# A helical minibinder against a Paenibacillus DUF2508 protein

The target was a DUF2508 domain-containing protein from Paenibacillus, possibly a single domain of it.

Target sequence: MFFWKNAGRAVEKRTQMQKELEEEQIYLEIEKAKAEWERAVRQFEEAQGEDEIDYAIYVLEAAERKYQIHLKRAKRAGMKKSAVMDRGMSV

Starting binder, 73 residues: QRPFEIALEMFDEALFEAIWDDDDDDAPLEEYAALFREFLEAVFSADEDDEPDILAEAREEFRELRRRAKRRQ

The two are predicted to dock like this:
Amino acid sequence: MFFWKNAGRAVEKRTQMQKELEEEQIYLEIEKAKAEWERAVRQFEEAQGEDEIDYAIYVLEAAERKYQIHLKRAKRAGMKKSAVMDRGMSV
Amino acid sequence: QRPFEIALEMFDEALFEAIWDDDDDDAPLEEYAALFREFLEAVFSADEDDEPDILAEAREEFRELRRRAKRRQ
């Protein structure tokens, strides 16, 4: 009895579920990176003195780059701009 | 709405446009980030009366960066 056709369908379902789980992970990383970026901006706003401002700029640069990296991940994964924007916006 | 929040929204919009609408990986995202940080510093140093002019300038500079990025495609 040949069950490999049925095994192929099961693999297809697992592959689709894996893709959906990977996309959900990317959405979550984007949300996290945006929140970190917003916090970095607030820390920069609150920084006092040359040393605190200088440090806050480095934190802000890192947060901006992390956010960009995950947005690029979403594009390379084929996720749509509108879907990513809508998921990340609360308005 | 606070000026920092407006700047964040402008930069966020610019990132989405650069990454998806320009359809290439060569988008000048570091230039967008540097411009964003320059305008945060300007807003931090400004009197309240100067903030509208700083935000208007930021909008025009983001538009110019986007035009340059599209010309390279």

The structures and outcomes described here were all computed, and none was checked by experiment.

The binder laid two helices against a largely helical target surface. In helix 1, binder Phe4, Leu8 and Phe11 covered the patch around target Trp37 and Val41, while binder Leu15, Phe16, Ile19 and Trp20 gathered around target Leu71. In helix 2, binder Phe36, Leu40 and Glu41 spanned target Trp37, Val41 and Phe44. Salt bridges lined the edges. Every replacement named below was in the binder.

## Helix 2 and the loop before it

The first candidate, Phe44Lys, would probably improve binding if it were made. The binder's phenylalanine in helix 2 had only grazed target Glu45. Lysine lay against target Phe44 and Ile53 and hydrogen-bonded to the backbone of target Phe44, Glu45 and Ala47. A target helix gives way to a loop there, and its exposed carbonyls plausibly suited a positive amine. This candidate became the running best.

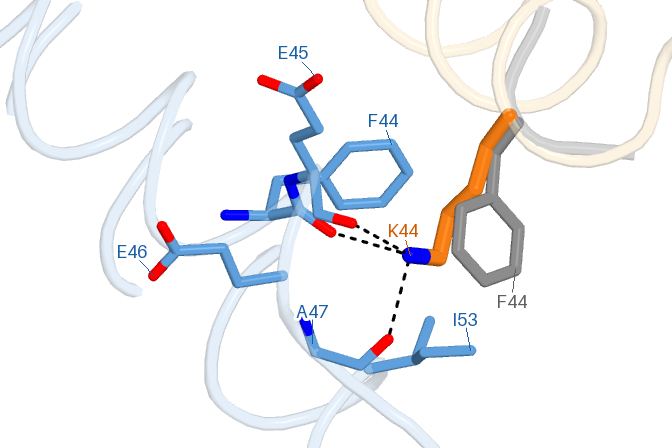
Phe44Lys beside target Phe44, Glu45, Ala47 and Ile53, with the old side chain gray, the new one orange and target residues blue. The close-ups each come from a single predicted structure, whose polar contacts are dashed; the text goes by what most predictions agree on, which may be fewer bonds.

Benchmarked against the running best, Asp23Glu ranked about equally for predicted binding. This loop position had bridged to target Lys75 in the starting design, but by now neither acid held a lasting contact. Lengthening the side chain while keeping its charge apparently mattered little, and Asp23 stayed.

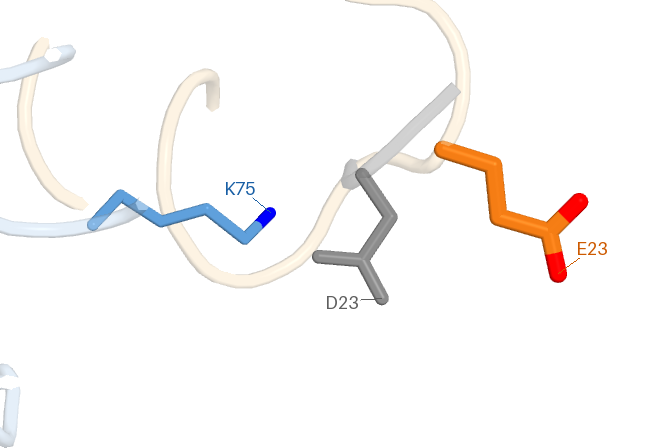
Asp23Glu shown with target Lys75.

## The surface around target Trp37

With Phe11Trp/Phe36Val, the modelled interaction with the target suffered. In helix 1, tryptophan kept the phenylalanine's contacts with target Trp37 and Glu64. In helix 2, valine retained target Trp37 but no longer reached Val41 or Glu64. The shrinkage at position 36 was a plausible cause, although neither replacement was tried alone. Both were dropped.

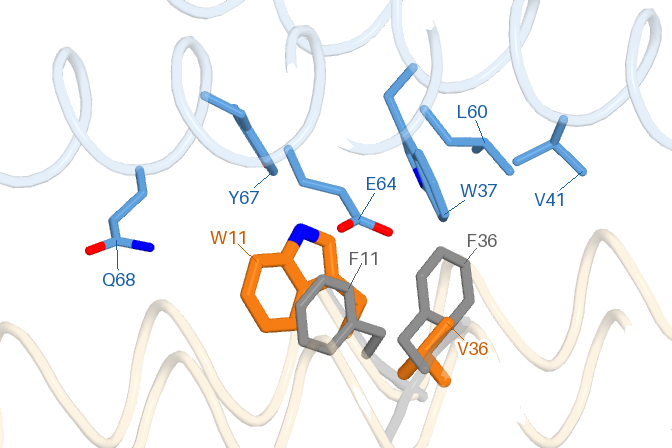
Phe11Trp/Phe36Val with target Trp37, Val41 and Glu64.

The predicted outcome of Leu8Met/Asp12Gly was a strongly destabilized complex. Methionine kept leucine's contacts with target Trp37 and Val41 but lost Glu38. Binder Asp12 had formed a salt bridge with target Lys34, hydrogen-bonded to Tyr67 and rested against Trp37 and Tyr67; glycine merely brushed the two rings. Glycine also tends to loosen helices, which may have added to the cost. The pair was discarded with the blame unresolved.

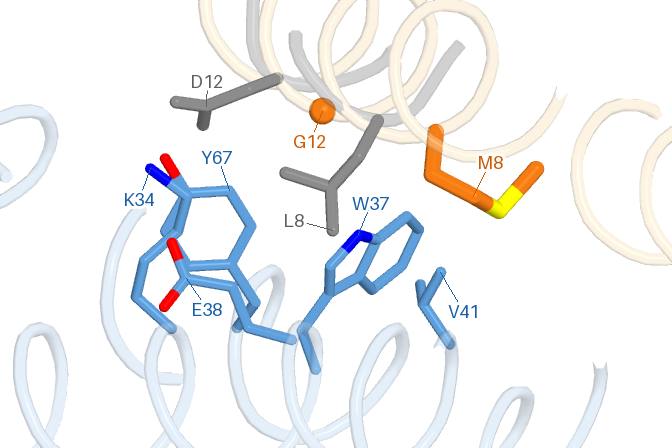
Leu8Met/Asp12Gly with target Lys34, Trp37, Glu38, Val41 and Tyr67.

Asp12Ala was flagged as probably making little difference to affinity. Alanine still touched target Trp37 but gave up the bonds to Lys34 and Tyr67. Binder Glu9 picked up a salt bridge with target Lys34, though it also came near the like charge of Glu38. That bridge and alanine's liking for helices may have compensated, suggesting that the aspartate was dispensable. The running best kept Asp12.

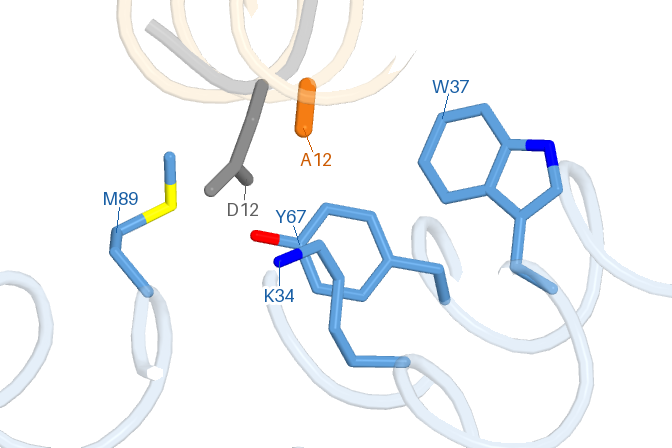
Asp12Ala with target Lys34, Trp37 and Tyr67.

If Asp12Tyr/Leu15Thr were made, binding would probably be compromised. Tyrosine lay against target Lys34, Trp37 and Tyr67, trading the aspartate's polar bonds for a hydrogen bond to the Lys34 backbone. Threonine kept only target Tyr67, where leucine had also reached Gln68 and Leu71. A short, polar, beta-branched residue seemed a poor substitute at position 15, but the bulky tyrosine could also have contributed. Neither was kept.

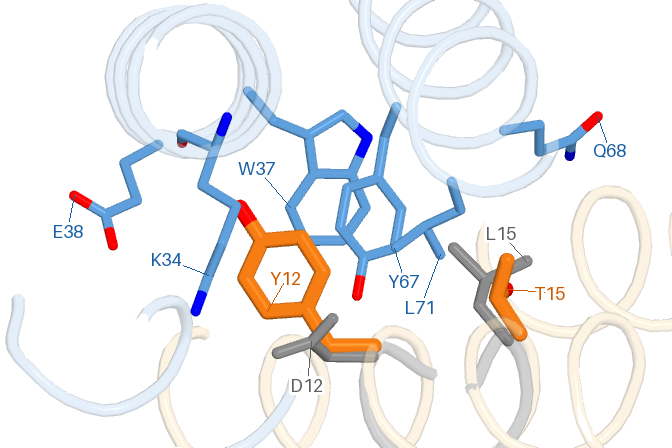
Asp12Tyr/Leu15Thr with target Lys34, Trp37, Tyr67, Gln68 and Leu71.

## The helix ends and neighboring positions

Against the running best, Ile19Pro ranked far lower for predicted binding. Late in helix 1, isoleucine had nestled against target Leu71, Lys72 and Lys75 and made a backbone hydrogen bond to Lys75. Proline kept only a glancing contact with Lys75. It lacks the amide hydrogen that a helix needs, so it probably distorted this turn as well as removing nonpolar contact. Ile19 stayed.

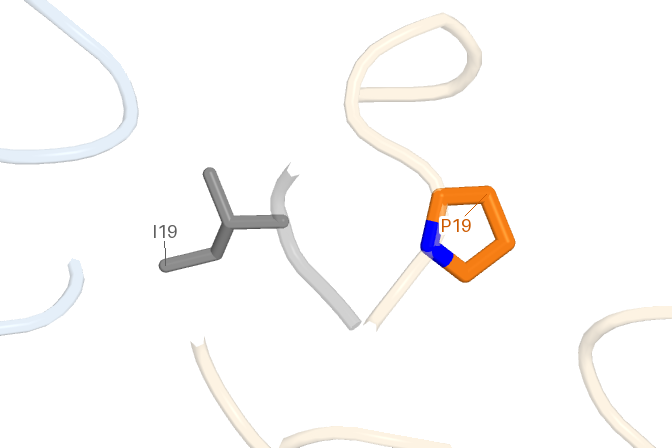
Ile19Pro, with the old binder laid onto the new pose and no target residue near enough to be drawn.

The computed interaction between the target and the Lys44Ile variant weakened. Isoleucine still touched target Phe44, but it lost Ile53 and could not make lysine's hydrogen bonds to the target backbone. Binder Glu41 also slipped off target Phe44. A nonpolar side chain alone seemed insufficient here, and the lysine stayed.

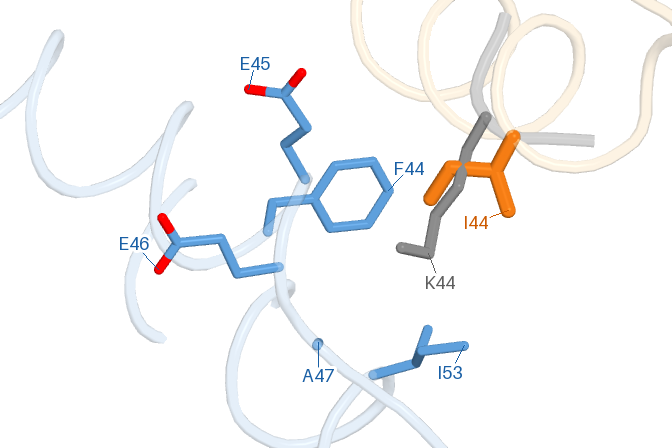
Lys44Ile with target Phe44, Glu45, Ala47 and Ile53.

Asp26Asn left the predicted stability of the complex essentially unchanged. Early in helix 2, the aspartate had formed a salt bridge with target Lys72, whereas the neutral asparagine found no regular partner. Exposed salt bridges compete with water and often contribute little, which may explain the tolerance. The replacement was not adopted.

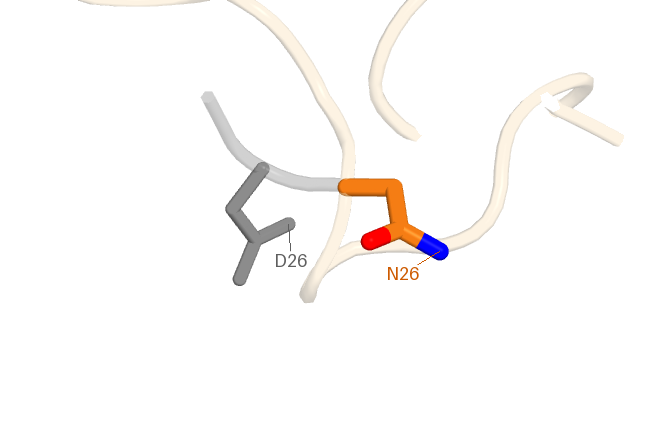
Asp26Asn, with the old binder superimposed on the new pose and no target residue within drawing range.

Phe16Ile/Glu41Met raised a flag for a possible affinity gain in the prediction. In helix 1, isoleucine kept phenylalanine's contacts with target Leu71, Lys81 and Met85 and let go of Val84. In helix 2, methionine touched target Phe44, as glutamate had. Removing a charge from beside that ring could have helped, as could a better fit at position 16, but the contacts did not settle it. Both were carried into the new running best.

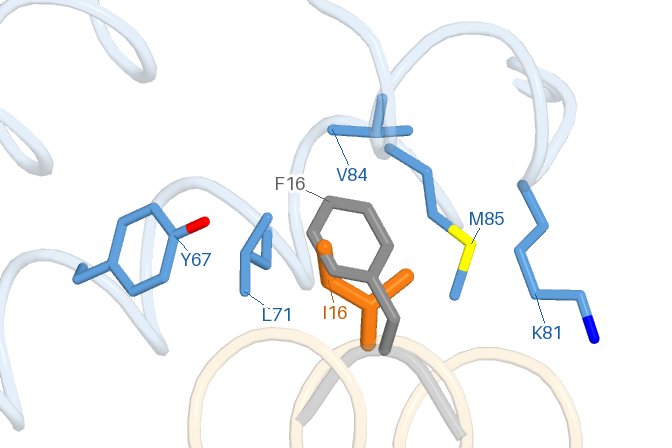
Phe16Ile with target Leu71, Lys81, Val84 and Met85.

Making Glu17Lys/Lys44Leu would probably reduce binding. In helix 1, the glutamate had only skimmed target Lys81 and Met85, and the new lysine made no persistent contact. Leucine at position 44 kept target Phe44 but lost Ile53 and the backbone hydrogen bonds. This echoed the isoleucine result, although a positive charge near target Lys81 may have hurt too. The pair was set aside.

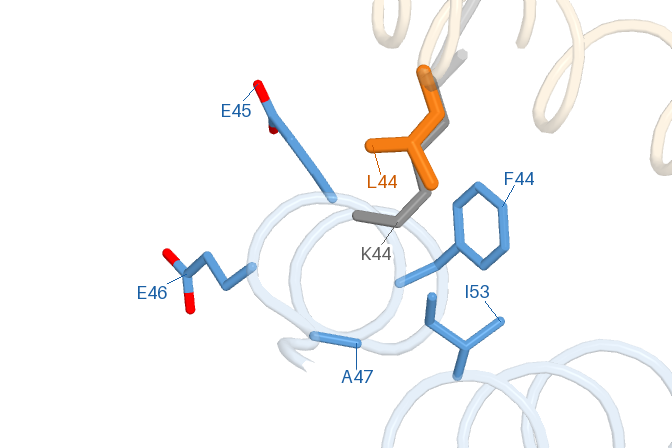
Lys44Leu with target Phe44, Glu45, Ala47 and Ile53.

## Along helix 1 and across to helix 2

Compared with the running best, Leu8Phe ranked about level for predicted binding. The ring preserved leucine's contacts with target Trp37, Glu38 and Val41 and added Lys34. Elsewhere, binder Glu30 gained a salt bridge with target Arg65. The site evidently had room for a larger hydrophobic residue without rewarding it, and Leu8 remained.

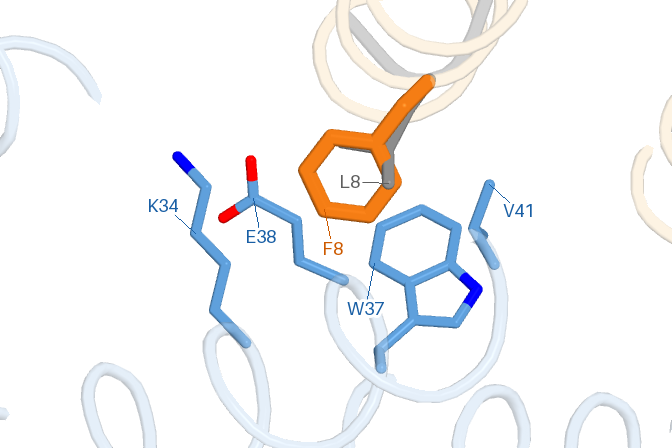
Leu8Phe with target Lys34, Trp37, Glu38 and Val41.

The modelled interaction was largely unaffected by Phe4Trp. Near the start of helix 1, phenylalanine had covered target Val41, Phe44 and Glu45. Tryptophan kept Val41 and Glu45 and exchanged Phe44 for Arg42. The larger ring seemed to shift the contact patch without improving it, so Phe4 was retained.

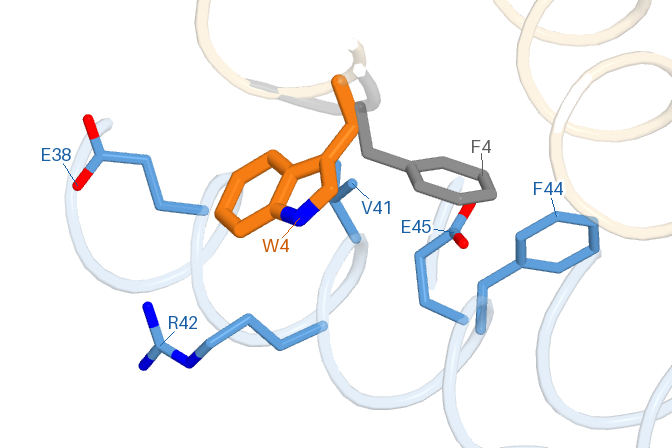
Phe4Trp with target Val41, Arg42, Phe44 and Glu45.

For Lys44Met, the computed outcome was a less stable complex. This comparison was informative because methionine, long and unbranched like lysine, kept the contacts with both target Phe44 and Ile53. Only the backbone hydrogen bonds disappeared, pointing to the charged amine as the source of lysine's advantage. The running best was unchanged.

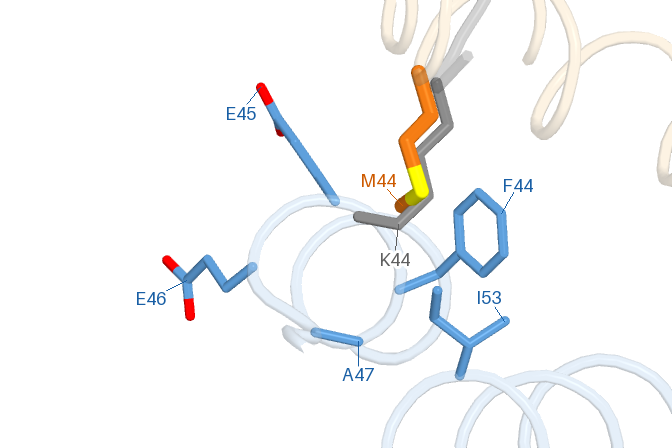
Lys44Met with target Phe44, Glu45, Ala47 and Ile53.

Glu17Asp was flagged as likely neutral for predicted affinity. The shorter acid formed a salt bridge with target Lys81, where glutamate had made only faint contact with Lys81 and Met85. Binder Asp21 already paired with that lysine, so another partner may have added little. Glu17 stayed.

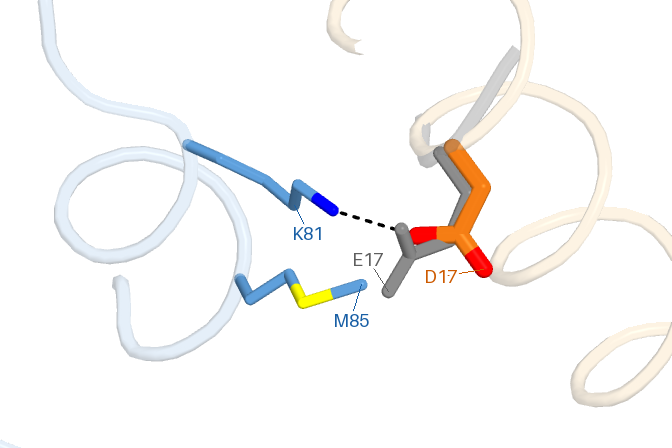
Glu17Asp with target Lys81 and Met85.

If Phe11Met were made, binding would probably be strengthened. In the running best, the phenylalanine touched only target Trp37; methionine touched both Trp37 and Glu64, while binder Leu15 lost target Leu71. Phenylalanine and tryptophan had also reached Glu64 in earlier candidates, so that contact was an incomplete explanation. The flexible side chain may simply have fitted better against the target's indole ring. This candidate became the running best.

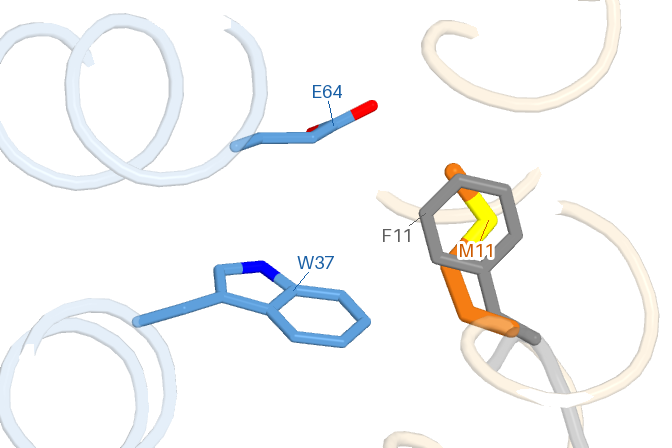
Phe11Met with target Trp37 and Glu64.

Benchmarked against this new running best, Leu8Phe again ranked about equally for predicted binding. As before, the ring added target Lys34 to leucine's contacts with Trp37, Glu38 and Val41. This time binder Phe4 lost target Val41 and binder Arg37 gained target Ile57. Having methionine nearby at position 11 did not appear to make extra bulk useful, and Leu8 was kept.

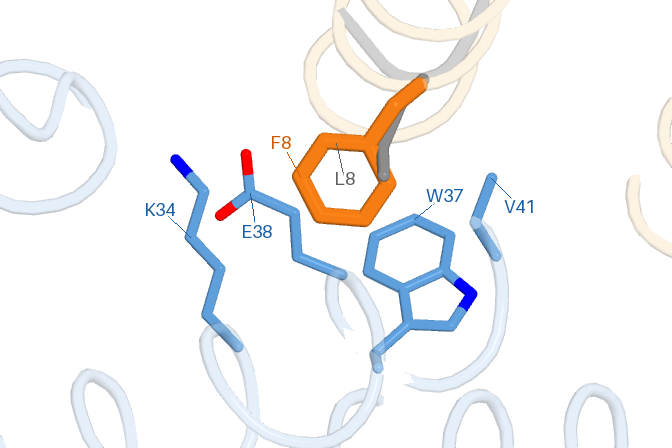
Leu8Phe with target Lys34, Trp37, Glu38 and Val41.

With Lys44Val, the predicted interaction with the target suffered badly. Valine touched only target Phe44, losing Ile53 and all of lysine's backbone hydrogen bonds. Isoleucine had shown the same contacts at a smaller cost, so contacts alone did not explain the size of the drop. Valine's shorter reach and weaker helix preference may have contributed. It was discarded.

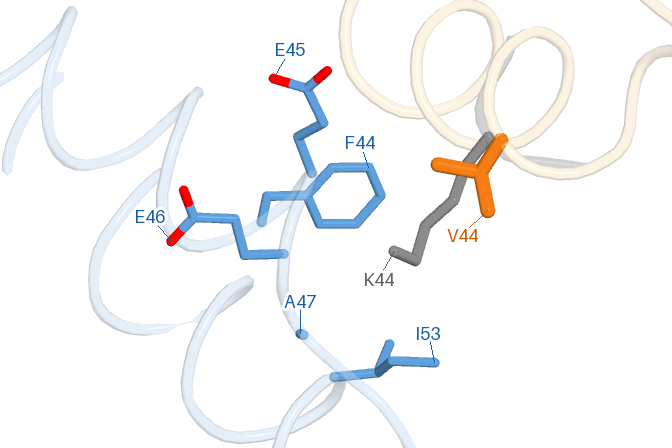
Lys44Val with target Phe44, Glu45, Ala47 and Ile53.

The computed outcome of Asp12Thr was a complex of about the same stability. Threonine replaced the salt bridge to target Lys34 with a hydrogen bond and lay against Lys34 and Tyr67, losing Trp37 and the Tyr67 hydrogen bond. Like alanine, it suggested that this position did not need a negative charge. Asp12 remained.

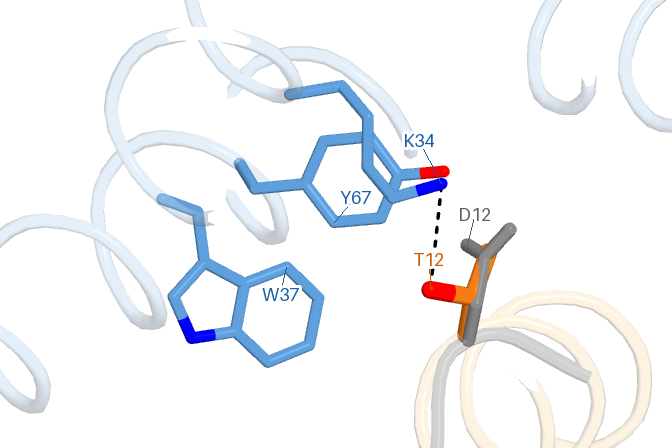
Asp12Thr with target Lys34, Trp37 and Tyr67.

## The whole interface

The best design overall carried Phe11Met/Phe16Ile/Glu41Met/Phe44Lys. Its predicted binding was far better than that of the start, and its interface was modelled with confidence.

Final sequence: QRPFEIALEMMDEALIEAIWDDDDDDAPLEEYAALFREFLMAVKSADEDDEPDILAEAREEFRELRRRAKRRQ

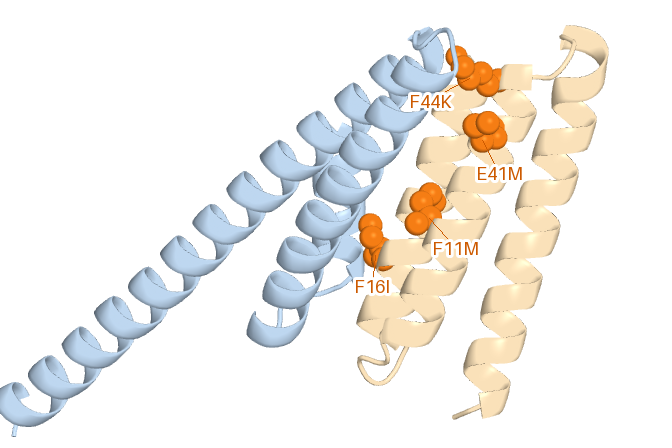
The final complex, with the target pale blue, the binder pale orange and side chains that differ from the start as orange spheres.

The predictions favored lysine at binder position 44, long enough to lie against target Phe44 and Ile53 and able to hydrogen-bond to the neighboring backbone. Every nonpolar alternative fared worse, although leucine was tried only in a pair.

They also favored broad hydrophobic coverage. Around target Trp37 and Val41, that meant methionine at binder position 11, leucine or phenylalanine at 8, an aromatic ring at 4 and probably Phe36. Toward target Tyr67 and Leu71, the best design used binder Leu15, Ile16, Ile19 and Trp20, the last never varied. Binder Ile16 and Met41, the latter beside target Phe44, were supported only together.

The acids at binder positions 12, 17, 23 and 26 tolerated modest changes, and extra bulk at 4 or 8 brought no predicted gain. The predictions argued against proline at 19 and against removing the amine at 44. From paired replacements, they also cautioned against glycine at 12 and short, branched side chains at 15 or 36.